# Minibinder substitutions against mannose-1-phosphate guanylyltransferase 2

The target was mannose-1-phosphate guanylyltransferase 2 from Nitrososphaerota, and the sequence used may be a single domain of it.

Target sequence: MTIIRNSEIEPIQGNEGTSIKQFFHPHNTLERIGYSLAQFTLEPEKKSKLHKMKSSEIYYILEGKANLRINDNTMELEKDDSAYVPPNAKQSIENIGDGNLRFLCIVEPAWKAEDEIILE

The site lay mostly on loops and strands near the target's N-terminus, with one loop residue from near its C-terminus. The binder was a helical protein of 72 residues, initially without a reliable modelled pose.

Starting binder: MSAFQRLVAALREGFKTPRAQKALDEAEAKAGNSTDPREVYREALKLRRRFNLAYASEEAIKLFEEIRKEAQ

Folding the sequences together gives this model.
Amino acid sequence: MTIIRNSEIEPIQGNEGTSIKQFFHPHNTLERIGYSLAQFTLEPEKKSKLHKMKSSEIYYILEGKANLRINDNTMELEKDDSAYVPPNAKQSIENIGDGNLRFLCIVEPAWKAEDEIILE
Amino acid sequence: MSAFQRLVAALREGFKTPRAQKALDEAEAKAGNSTDPREVYREALKLRRRFNLAYASEEAIKLFEEIRKEAQ
Repeated sequence: MTIIRNSEIEPIQGNEGTSIKQFFHPHNTLERIGYSLAQFTLEPEKKSKLHKMKSSEIYYILEGKANLRINDNTMELEKDDSAYVPPNAKQSIENIGDGNLRFLCIVEPAWKAEDEIILE
Repeated sequence: MSAFQRLVAALREGFKTPRAQKALDEAEAKAGNSTDPREVYREALKLRRRFNLAYASEEAIKLFEEIRKEAQ
């Protein structure tokens, strides 16, 4: 049984501009897991850089309100909403609320730095 | 420097908060000069869990695997 406690994970600044806590990844917790799960935080008035990811992604909003761009489409998300981002789609997420935006991303295949391309 | 000391150094570059640095200081004090491969691996596992090596650097991942192999 593997448990990750949020308070025990050190955050890192992501290349796209978010604060990241990785929960599960083949390289750190479960060697046979094929996807990764991380929690992301954006402060008010912040947005991620426009980027592409070779993997597909699912966003799940834990707290706050977001404006999520996927290619040429933009959608507003709030707590308990989710979105699917297909492989290689352009994406960015903006905190449009007045508090922190917190969300999960599930990434399949698991996240790798070389699969992420920053466009801005 | 040992593989463990290099792993700690790589993590110091990515995780600058006082809390993270203190945890790295403690890890280095505990196992930085250890010649026991199983003790070193046990401490490296704690670092892997705490610091999300996949987001830290490719170097950190490689160093962890070296430590793991030496403990087998």

All structures and effects on binding were computed, and none was measured. Substitutions always refer to the binder.

## Trial 1: A20M

Predicted binding went down with A20M, and the starting design was kept. Neither alanine nor the longer methionine in helix 2 gave a dependable pose, so no contacts could explain the difference.

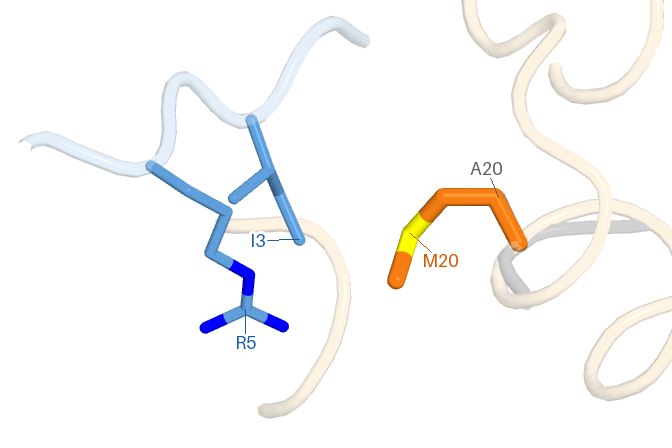
A20M near target I3 and R5, with the old binder laid onto the new pose, the old side chain gray, the new one orange and target residues blue. These views use one predicted model apiece and draw its polar contacts as dashes; the text follows the consensus of the predictions, so the two can differ.

## Trial 2: Y55R

Following Y55R, the modelled complex was more stable, and this became the best design so far. The binder now had a defined pose, in which R55, on a loop, packed against target I12, I20 and W111 and hydrogen-bonded to Q22. Arginine probably suited this patch because its flexible stem can lie along nonpolar groups while its tip reaches polar ones.

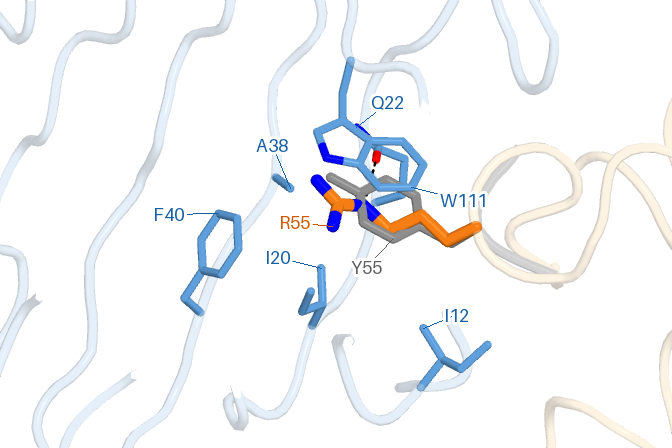
Y55R with target I12, I20, Q22 and W111.

## Trial 3: R19H and R49H

R19H with R49H was predicted to make a poorer binder and was dropped. In helix 2, R19 had packed and formed a salt bridge with target E10 and hydrogen-bonded to the S7 backbone. In helix 3, R49 had paired with target E8 and bonded to the I3 backbone. Each histidine kept only a hydrogen bond to its glutamate. Being shorter and mostly neutral, histidine likely served this acidic stretch less well.

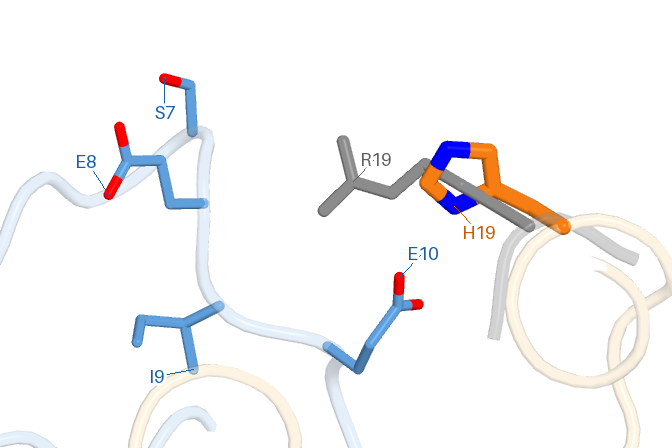
R19H with target S7, E8, I9 and E10.

## Trial 4: E58D and F64Y

Computed binding fell with E58D and F64Y, both in helix 4, and the pair was discarded. D58 no longer placed a negative charge close to target E114, and neither residue at 64 made steady contact. Elsewhere, binder L53 lost a backbone hydrogen bond to target N28, while N52 gained one to the backbone of target F23. These mixed changes did not clearly explain the decline.

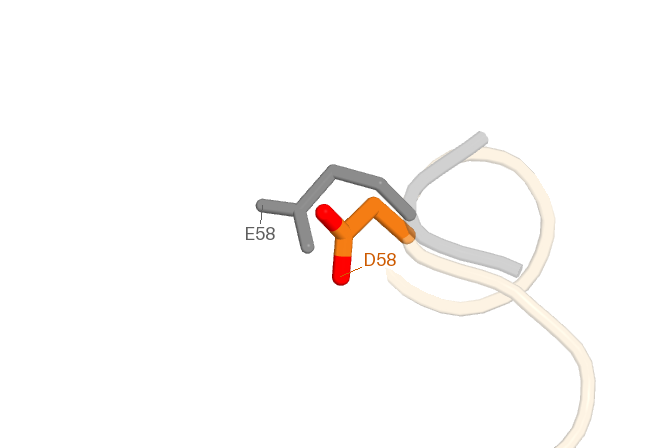
E58D, with no target residue close enough to be drawn.

## Trial 5: R48S, I61L and F64Y

Following R48S, I61L and F64Y, the predicted complex was more stable, and all three were carried forward. The pose shifted. In helix 3, R48 had packed and hydrogen-bonded at target N28, which S48 only grazed. L61 packed on target H27 as isoleucine had, and Y64 now packed on H27 and bonded to its backbone. Binder Y41 and L45 also came to rest on target L30 and N28, respectively, though R55 lost its bond to Q22.

A smaller residue at 48 may have let the helices settle differently against this loop, but no substitution could be credited alone.

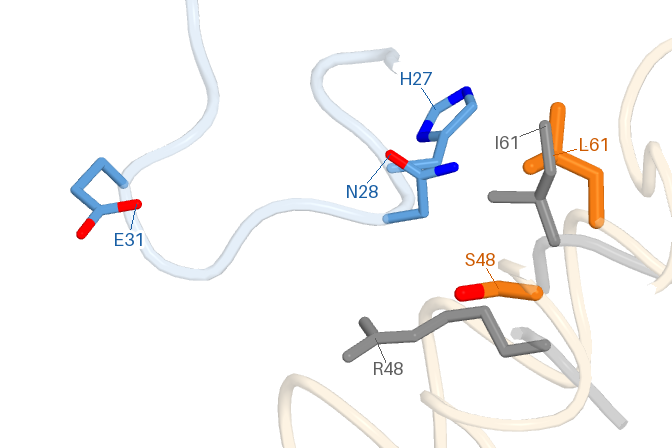
R48S and I61L with target H27, N28 and E31.

## Trial 6: T35S, R55A and L61Y

T35S, R55A and L61Y were predicted to leave a far poorer binder, with no reliable pose, and were dropped. Loop residue T35 had made no steady contact, and L61 had packed on target H27. R55 had covered target I12, I20 and W111 and, in that model, formed a salt bridge with E16. Trimming it to alanine was a plausible cause, although the bulkier Y61 could have contributed.

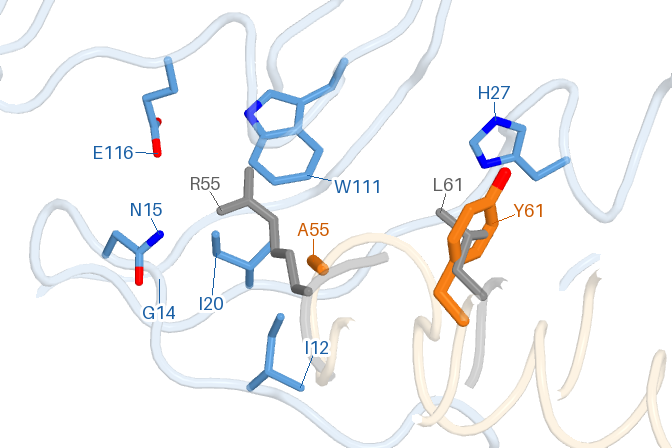
R55A and L61Y with target I12, I20, H27 and W111.

## Trial 7: Y41F and E70A

Predicted binding rose with Y41F and E70A, giving a new best design so far. In helix 3, F41 packed on target L30 just as tyrosine had, and position 70 in helix 4 made no steady contact either way. The contacts therefore did not explain the gain. Phenylalanine may suit a leucine neighbour better, and alanine favors helices, but the two effects were not separated.

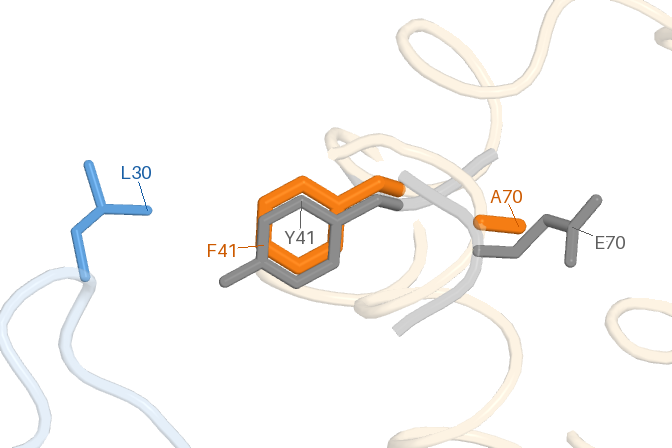
Y41F and E70A, with target L30.

## Trial 8: N52D

Following N52D, the modelled complex was more stable, and the substitution was kept. This loop residue packed on target Q22 both before and after. Aspartate adds a negative charge at nearly the same size and might have steadied the binder's arginine-rich surroundings, but no new contact accounted for the improvement.

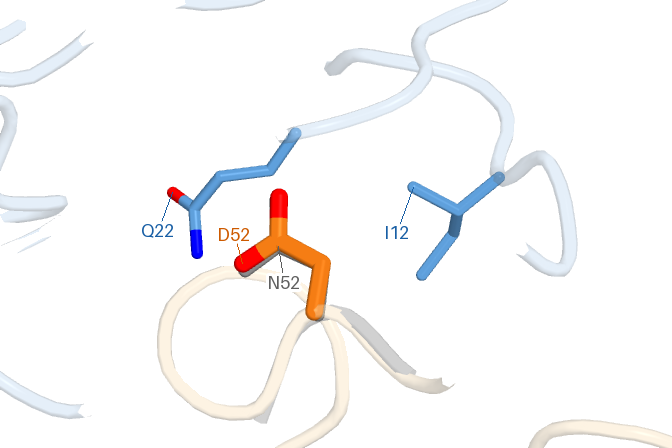
N52D with target I12 and Q22.

## Trial 9: Y64Q

Y64Q was predicted to leave the binder about as good as the best design so far, and tyrosine stayed. Glutamine kept the hydrogen bond to the backbone of target H27 but gave up the packing. Binder E65 and R68 lost bonds to H27, while L53 and A54 gained packing on target H27 and H25, respectively. Losses and gains may have balanced, and the ring appeared dispensable.

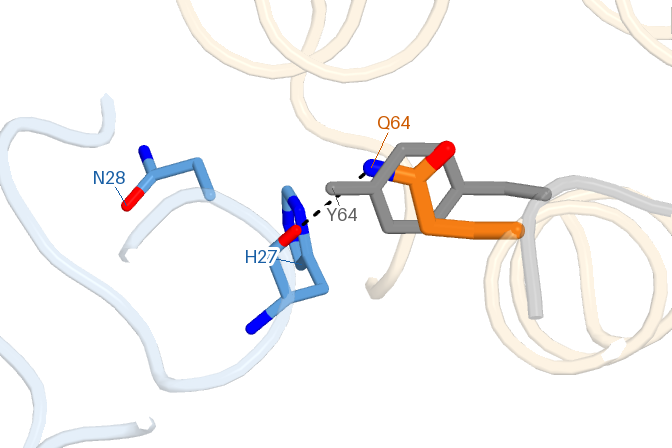
Y64Q with target H27 and N28.

## Trial 10: R55W

Computed binding went down with R55W, which was not kept. Arginine had spanned target I12, I20 and W111, whereas tryptophan touched only I12. Binder D52, A54 and Y64 also lost packing. Together with the original tyrosine, this suggested that a rigid ring fitted the patch less well than a long, flexible chain.

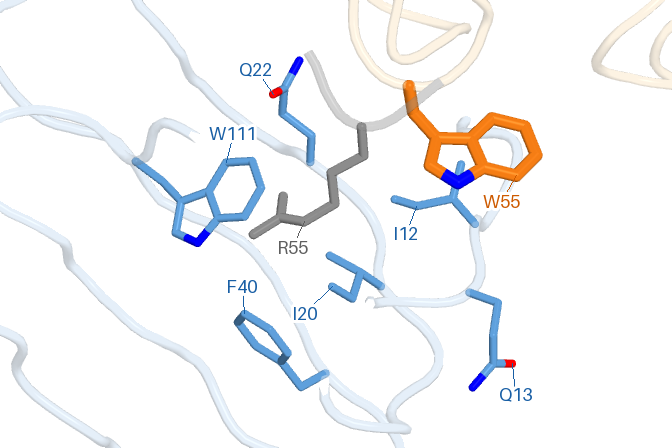
R55W with target I12, I20, Q22 and W111.

## Trial 11: A20F

Following A20F, the predicted complex was less stable, so alanine remained. Both residues packed on target E10, but with phenylalanine the neighbouring binder R19 lost its hydrogen bond to the backbone of target I9. Bulk here may have disturbed R19. Methionine had also fared worse, though without a dependable pose.

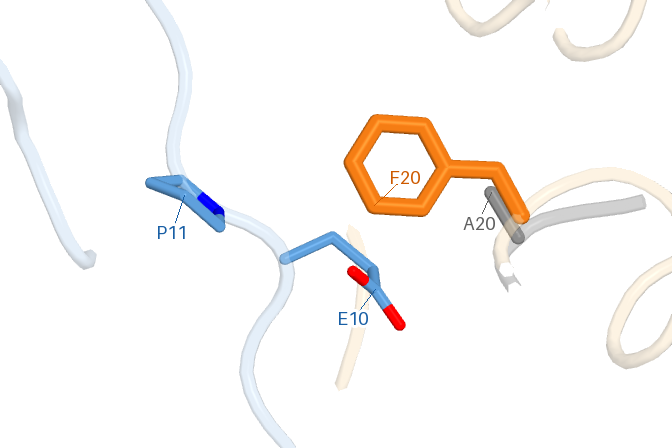
A20F with target E10 and P11.

## Trial 12: R49E

R49E was predicted to make a poorer binder and was discarded. In the current pose, R49 packed on target T2, I4 and N28 and hydrogen-bonded to the N28 backbone. Glutamate kept only T2 and I4, and binder R68 lost its bond to the backbone of target P26. Like histidine earlier, glutamate lacks arginine's reach, and it cannot donate a hydrogen bond to a backbone carbonyl.

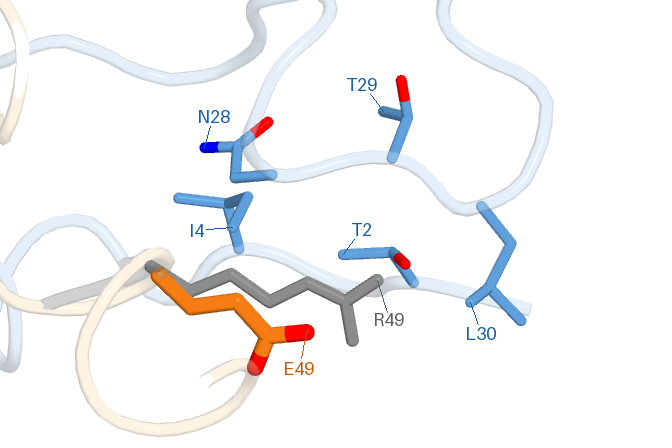
R49E with target T2, I4 and N28.

## Trial 13: R19D and R68Y

Predicted binding dropped sharply with R19D and R68Y, and neither was kept. D19 lost the salt bridge to target E10 and the backbone bonds to S7 and I9, making only glancing contact with E10. In helix 4, R68 had bonded to the backbone of target P26, H27, T29 and L30, despite lying near the like-charged R32. Y68 retained only packing on R32. Both arginines had probably been anchors, although their shares of the loss were unknown.

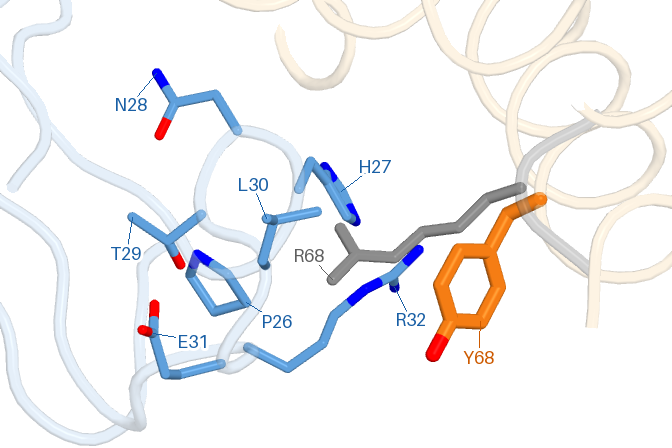
R68Y with the target loop from P26 to R32.

## Trial 14: R19K and L61K

Following R19K and L61K, the modelled complex was less stable, and the pair was dropped. K19 kept the bond to the target S7 backbone but lost I9 and the E10 salt bridge. Binder R50 also lost its salt bridge to E10. K61 still packed on target H27, although binder E65 no longer bonded to it. Positive charge alone may not have replaced arginine's broad hydrogen-bonding head, but L61K could also have been responsible.

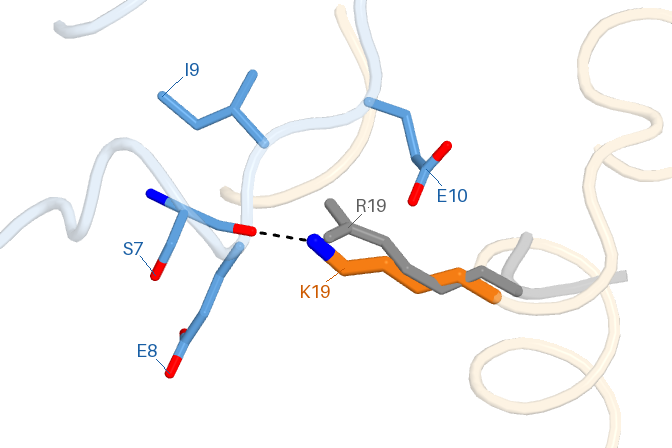
R19K with target S7, E8, I9 and E10.

## Trial 15: S48H, D52Y and R68Y

S48H, D52Y and R68Y were predicted to give a far poorer binder, without a reliable pose, and were discarded. S48 had packed on target N28, D52 on Q22, and R68 had gripped the backbone between P26 and L30. Crowding at 48 and 52 was possible. R68Y had now appeared in two large declines, which made it a suspect, though it was never tried alone.

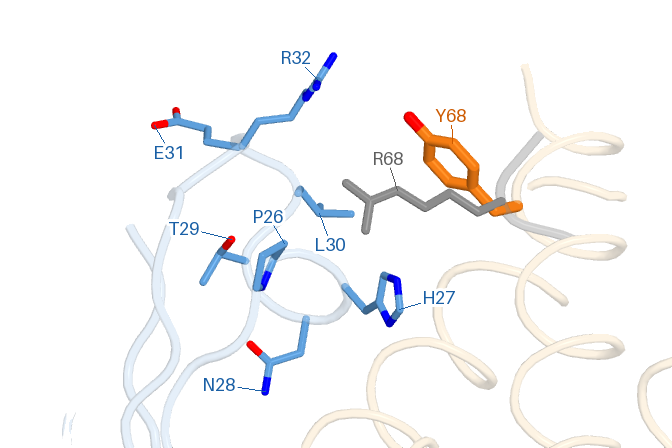
R68Y with target P26, H27, T29, L30 and R32.

## Trial 16: L45I and R55E

Computed binding fell steeply with L45I and R55E, and both were dropped. In helix 3, I45 preserved leucine's packing on target N28 and L30. E55 kept target I12 and W111 but lost I20, while binder A54 lost W111 and R68 lost its bond to P26. The shorter, negative side chain near acidic target residues such as E16 was the likelier cause, though L45I was not ruled out.

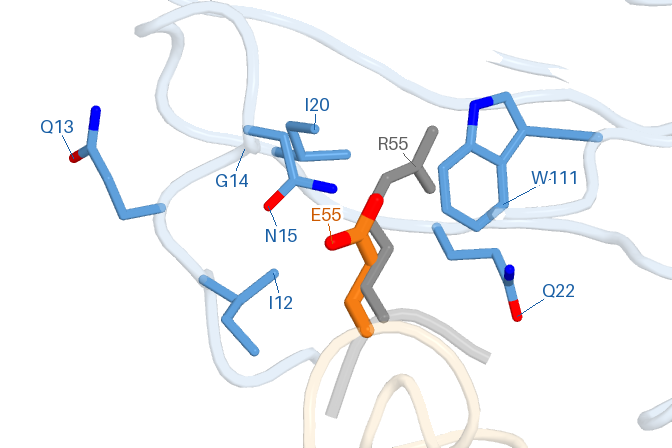
R55E with target I12, I20, Q22 and W111.

## The resulting design

The best design overall came from trial 8 and carried Y41F, R48S, N52D, Y55R, I61L, F64Y and E70A. It was predicted to bind far better than the starting design, with a confidently modelled interface.

Final binder: MSAFQRLVAALREGFKTPRAQKALDEAEAKAGNSTDPREVFREALKLSRRFDLARASEEALKLYEEIRKAAQ

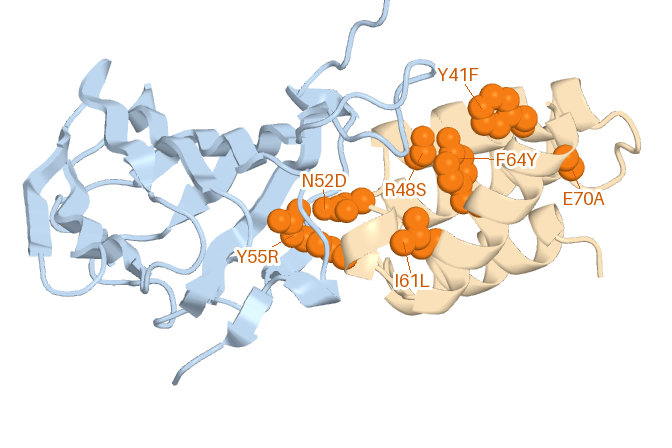
The whole final complex, with the target pale blue, the binder pale orange and side chains that differ from the start as orange spheres.

## What the target wants from a binder

The predictions favored arginine at several binder positions. R55 lay across target I12, I20 and W111, and outdid both tyrosine and tryptophan in single substitutions. R19 and R50 formed salt bridges with target E10 and bonded to the nearby backbone, although position 50 was never varied. R49 and R68 hydrogen-bonded to the backbone of the target's P26–L30 loop.

Around that loop, the favored design placed nonpolar F41 and L45 on target L30, a small S48 beside N28, and L61 and Y64 on H27, with E65 pairing with R32. Glutamine served about as well at 64, and aspartate was preferred to asparagine at 52.

The predictions argued against bulk at 20, aromatic rings at 55 and glutamate at 49. Every design that replaced R19, R49, R55 or R68 was predicted to bind less well, although the evidence for 19 and 68 came only from combined substitutions.